# Designing a minibinder against a DUF1284 domain-containing protein

Target, a DUF1284 domain-containing protein: MVKLRGHHLICLHFFKGKGYGKDFIDNISKVIEKARQSEIEIVDGTDDVCGAYPYNRDGFCTYSGNADQEVRRLDELAVKLLNVRNTVGWNHLKCRIPEIIEVWKEEACRDCDWNKTCFIE

Starting binder: SAYRLTEAELEMLERRYGELSPRMRELAEQLRAANDRGDSDAIYDVQDDMYEEIEENHPEYVGLWAMFMMMMQMFFYLRNN

Every structure and outcome here is a model prediction, not an experimental measurement.

## 1. M67K/F75I

The model says M67K/F75I greatly weakens the interface. Both positions lie in binder helix 4, where Met67 packs against target Val71, and Phe75 against target Lys105, Cys109, Trp114 and Cys118. The mutant has no reliable pose. Burying a charge or removing a broad ring could each be responsible.

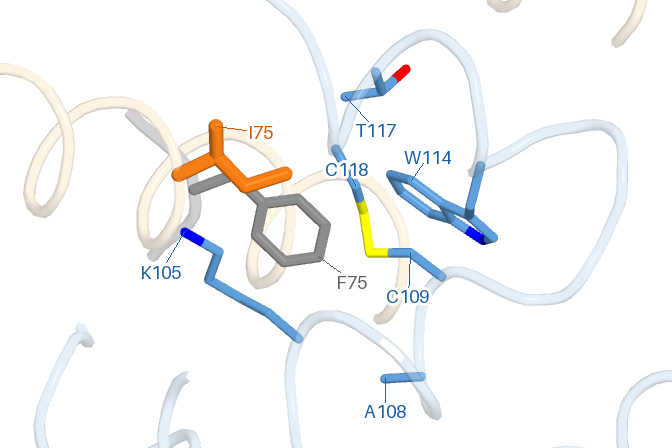
F75I near target Lys105, Cys109, Trp114 and Cys118, with the old side chain gray, the new one orange and target residues blue. Throughout, dashed lines are the polar contacts of just the one model drawn; the text follows the consensus of the predictions, so the two can differ.

## 2. R15Q/Y44H/L64V

R15Q/Y44H/L64V yields a binder predicted to grip less firmly than the starting design. In binder helix 1, Gln15 loses arginine's salt bridge to target Asp113. His44 in helix 3 still meets target Lys18, while Val64 in helix 4 keeps target Tyr63 and adds Phe119. Elsewhere, binder Met12 and Met72 leave target Trp114. No single mutation can be blamed.

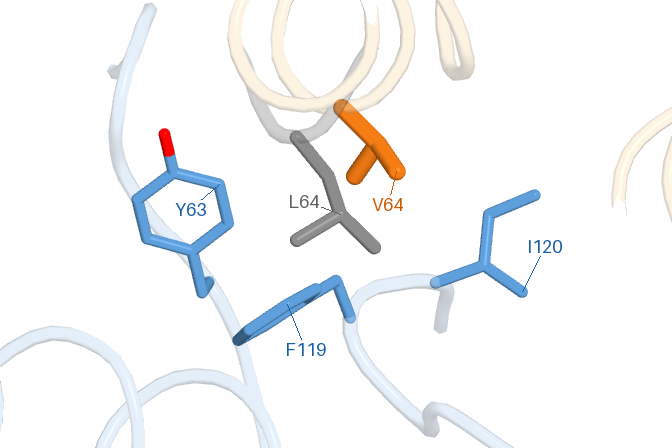
L64V with target Tyr63, Phe119 and Ile120.

## 3. R15F/M69I

If R15F/M69I is applied, predicted binding stays about flat. Binder Phe15 makes no steady contact in place of the salt bridge, while Ile69 in helix 4 keeps target Tyr20 and adds Gly19. The salt bridge may be dispensable, or the mutations may offset each other. Neither is kept.

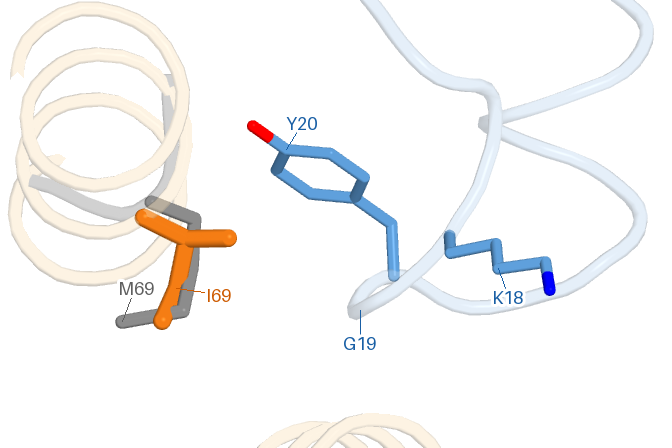
M69I with target Lys18, Gly19 and Tyr20.

## 4. T6F/Y51N/M72L

Think of T6F/Y51N/M72L as a large downgrade to predicted binding. Originally, binder loop residue Thr6 grazes target Thr117, Tyr51 in helix 3 rests on target Tyr20 and Gly21, and Met72 in helix 4 meets target Trp114. The model cannot place the mutant with confidence, so the three effects remain entangled.

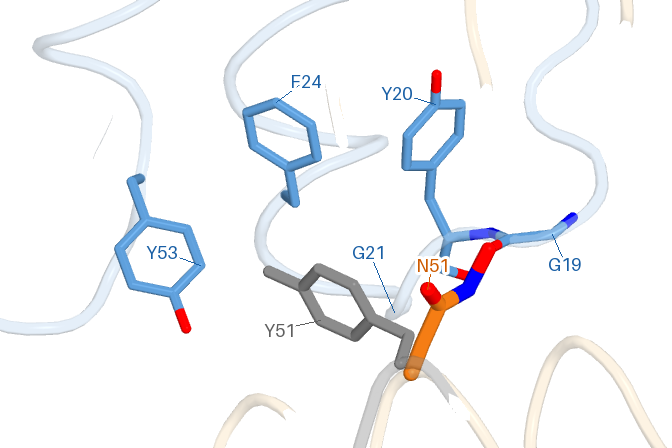
Y51N near target Tyr20, Gly21, Phe24 and Tyr53.

## 5. Q47M/Y51F/M67R

The model says Q47M/Y51F/M67R weakens the interface. In binder helix 3, Met47 only brushes target Gly19, as glutamine did, and Phe51 adds target Phe24 to tyrosine's contacts. Binder Arg67 gives up target Val71 and merely skims target Leu74 and Trp114. Both mutants with a positive charge at 67 fare poorly, suggesting a nonpolar site, though neither isolates that mutation.

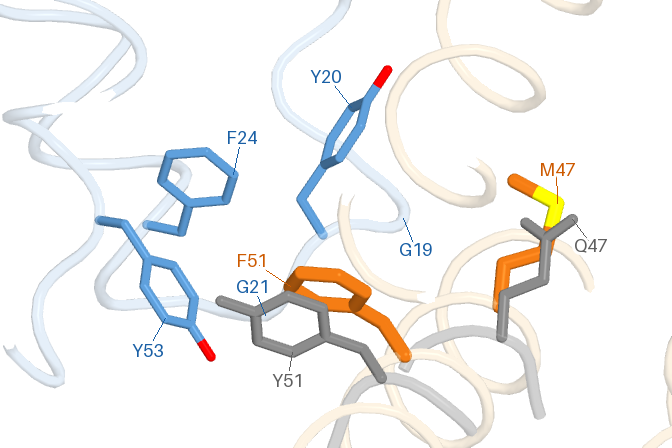
Y51F and Q47M with target Gly19, Tyr20, Gly21, Phe24 and Tyr53.

## 6. R79I

R79I yields a binder expected to hold the target less firmly. Arg79, at the end of binder helix 4, lies against target Glu121, whereas the isoleucine mutant has no dependable pose. A long, positive side chain probably suits this acidic neighbor better than a branched hydrocarbon does.

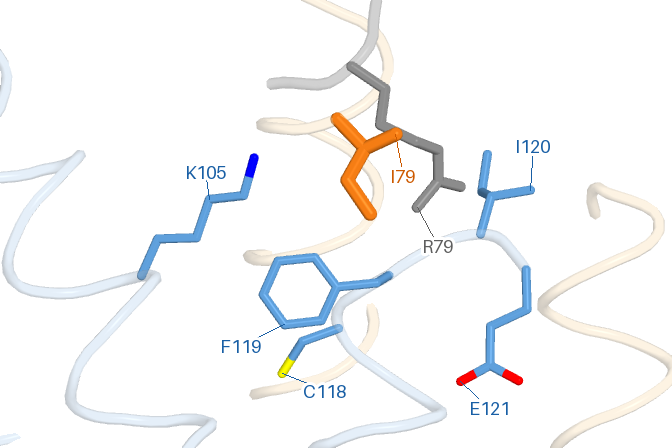
R79I near target Lys105, Cys118 and Glu121.

## 7. Y51N

With Y51N alone, predicted binding goes down, though less than in mutant 4. The binder loses the ring that covers target Tyr20 and Gly21, and its placement becomes uncertain. Glycine leaves backbone exposed for a flat ring to lie on, and asparagine is probably too small and polar to substitute.

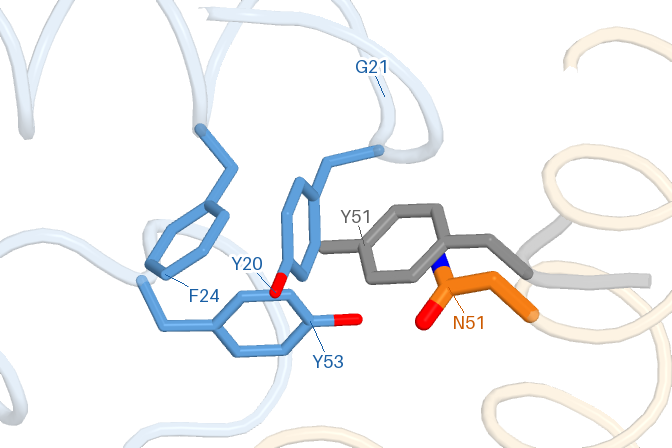
Y51N near target Tyr20, Gly21, Phe24 and Tyr53.

## 8. R15H

Think of R15H as roughly neutral for predicted binding. Binder His15 loses the salt bridge to target Asp113 and finds no lasting partner. Together with mutant 3, this suggests the bridge contributes little, perhaps because water competes for both charges. The starting sequence remains the best design so far.

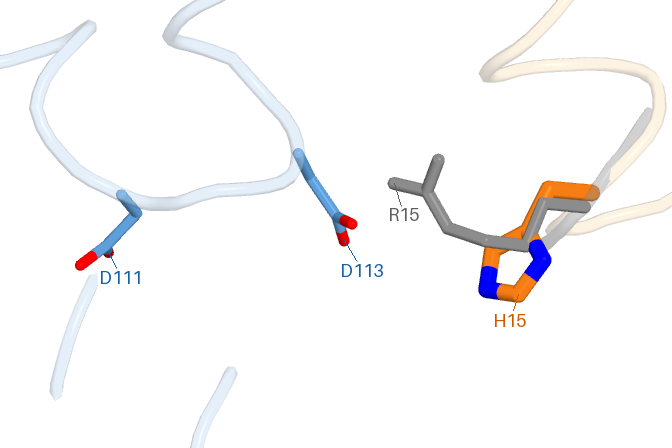
R15H near target Asp111 and Asp113.

## 9. R79L

The model says R79L weakens the interface. Like isoleucine, leucine removes the arginine beside target Glu121 and leaves no trustworthy pose. Leucine suits helices well, so the lost charge or reach is a likelier explanation than helix disruption.

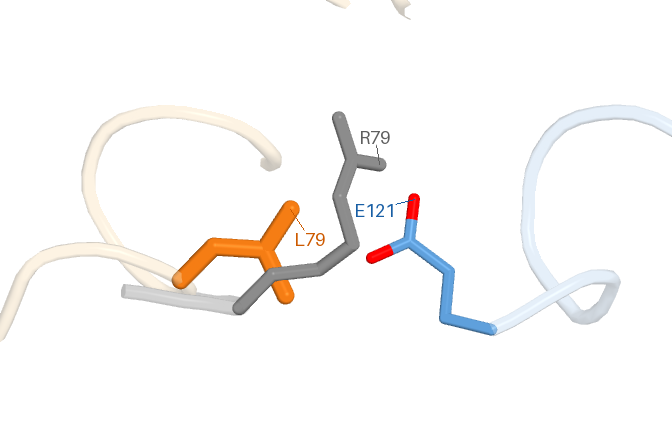
R79L near target Glu121.

## 10. Y44F/D48S/Y51F

Y44F/D48S/Y51F yields a binder predicted to grip far more firmly. All three positions lie in binder helix 3. Phe44 retains the packing on target Lys18. Where Asp48 only grazed target Gly19 and Tyr20, Ser48 hydrogen bonds to the Tyr20 backbone, although binder Ala66 loses its own bond to that residue. Binder Phe51 keeps target Tyr20 and Gly21 and adds Phe24 and Tyr53.

A small hydroxyl side chain and a less polar ring plausibly fit this target loop more closely, but the credit belongs to the set. This becomes the best design so far.

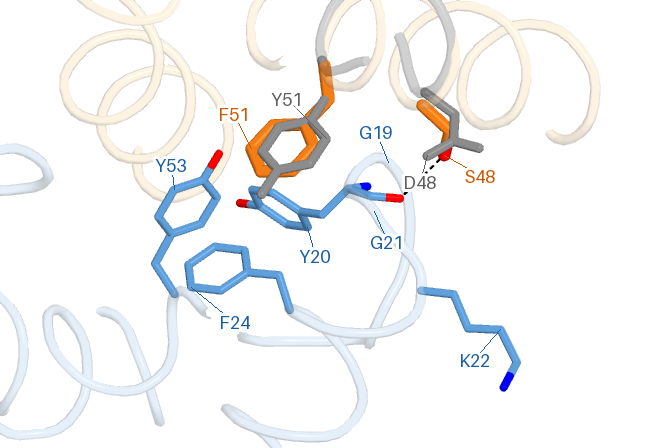
Y51F and D48S with target Gly19, Tyr20, Gly21, Phe24 and Tyr53.

## 11. F44Q

If F44Q is applied to this new design, predicted binding falls. Binder Gln44 still touches target Lys18, but binder Met74 and Tyr77 lose target Cys11 and Lys16, respectively. An aromatic face may support lysine's long, charged side chain better than an amide can.

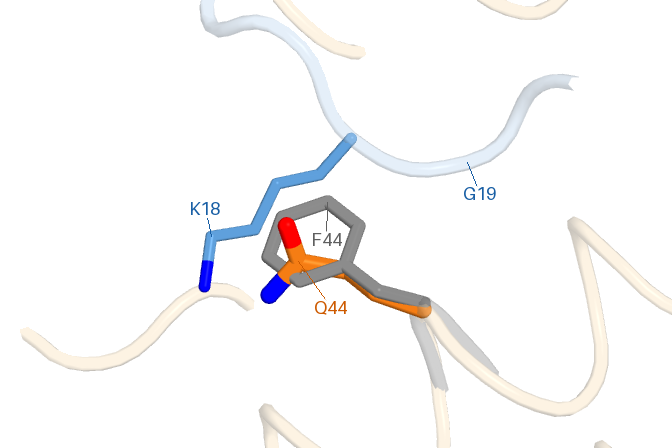
F44Q with target Lys18 and Gly19.

## 12. E52Y/F68M

Think of E52Y/F68M as an upgrade to predicted binding. Glu52 in binder helix 3 has no steady partner, but Tyr52 packs on target Gly21 and hydrogen bonds to the Lys22 backbone. In binder helix 4, Met68 meets target Phe119, whereas phenylalanine met Trp114. Wider coverage of the target loop may explain the gain, though neither mutation is tested alone. Both are carried forward.

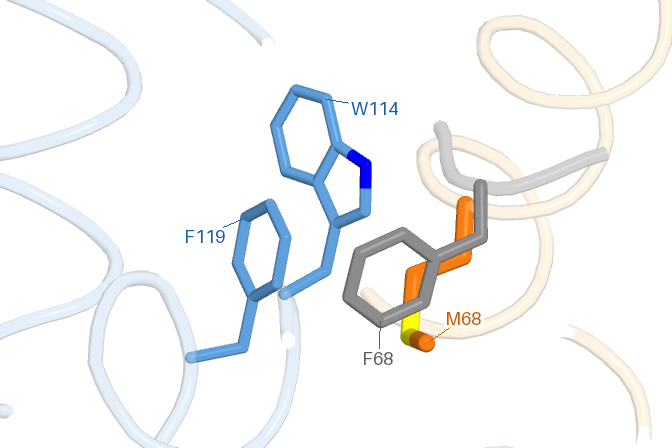
F68M with target Trp114 and Phe119.

## 13. L64F/M70S/L78M

The model says L64F/M70S/L78M, all in binder helix 4, weakens the interface. Phe64 adds target Ala67 to leucine's contacts, and Met78 adds target Trp104 and Lys105. Binder Ser70 keeps the backbone hydrogen bond to target Tyr20 but loses methionine's packing on Cys11 and Phe15. A cavity there could outweigh the added contacts, although the larger residues might also crowd the interface.

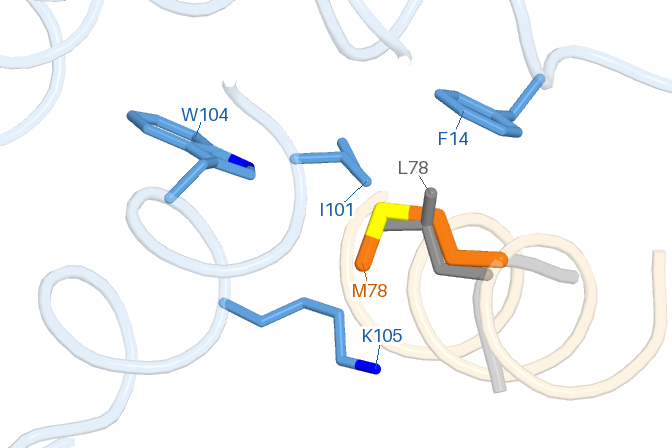
L78M with target Phe14, Ile101, Trp104 and Lys105.

## 14. F44M

F44M yields a binder expected to grip less firmly than the best design so far. Binder Met44 still packs on target Lys18, while binder Met67 loses target Tyr63 and Val71, and binder Met74 loses Cys11. Since glutamine and methionine both fall short, the ring itself seems to matter, beyond simple hydrophobicity.

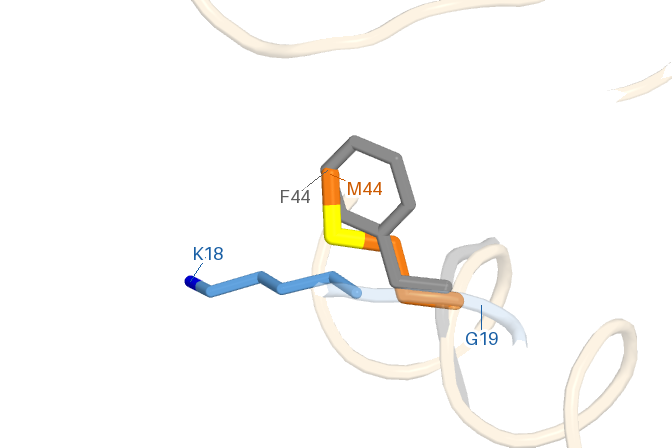
F44M with target Lys18 and Gly19.

## 15. L78A

If L78A is applied, predicted binding goes up. Despite its size, binder Ala78 retains leucine's contacts with target Phe14 and Ile101. Binder Met74 gains target Ile10 and binder Tyr77 gains target Phe14, while binder Phe75 loses Cys109. Trimming the side chain may let helix 4 settle closer. The mutation joins the best design so far.

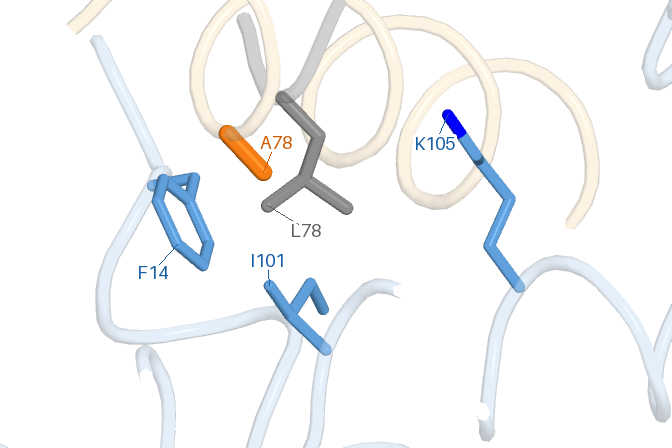
L78A with target Phe14, Ile101 and Lys105.

## 16. L64D

Think of L64D as a downgrade to predicted binding. Binder Asp64 trades leucine's packing on target Tyr63 for hydrogen bonds to target Ser64. Binder Pro59 and Val62 also lose target Arg57 and Phe60, respectively, and binder Asp41 loses its salt bridge to target Lys18. The new bonds probably fail to repay the lost packing and the cost of stripping water from a carboxylate.

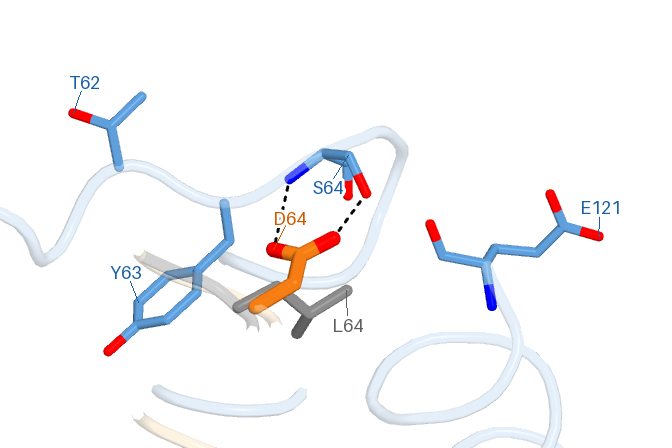
L64D with target Thr62, Tyr63, Ser64 and Glu121.

## The final design

The best design overall is mutant 15, carrying Y44F/D48S/Y51F/E52Y/F68M/L78A. It is predicted to bind far better than the start, with a confidently modelled interface.

Final binder: SAYRLTEAELEMLERRYGELSPRMRELAEQLRAANDRGDSDAIFDVQSDMFYEIEENHPEYVGLWAMMMMMMQMFFYARNN

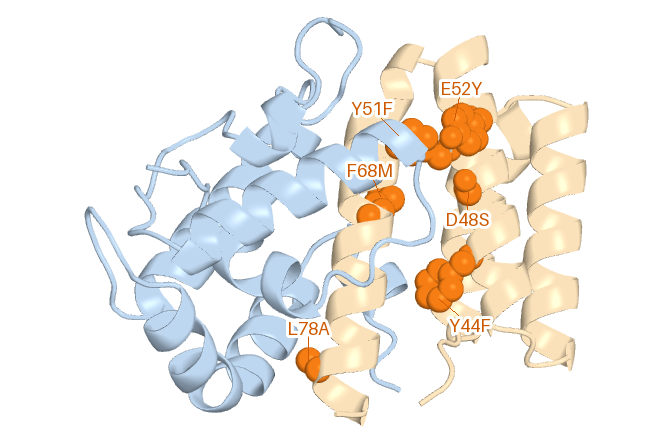
The final complex, with the target pale blue, the binder pale orange and side chains that differ from the start as orange spheres.

## What this target wants

The predictions favor covering the target loop around Lys18 to Lys22 with binder helix 3. Position 44 prefers an aromatic ring against target Lys18, and 51 a ring against target Tyr20, Gly21, Phe24 and Tyr53. Binder Ser48 and Tyr52 add hydrogen bonds to the loop's backbone, though each is supported only in combination with other mutations.

Along binder helix 4, the predictions favor mostly nonpolar packing: Leu64 on target Tyr63, methionines at 67, 68, 70, 71 and 74 across the surface around target Cys11, Trp104 and Trp114, and Phe75 on target Lys105. Position 78 does best with small alanine. Arginine at 79 beats both hydrophobic replacements, even though it ends up near the like-charged target Lys105. Binder position 15 appears tolerant.

The models argue against glutamine or methionine at binder position 44, asparagine at 51, aspartate at 64, and isoleucine or leucine at 79. With less certainty, they also discourage a positive charge at 67 and smaller residues at 70 or 75.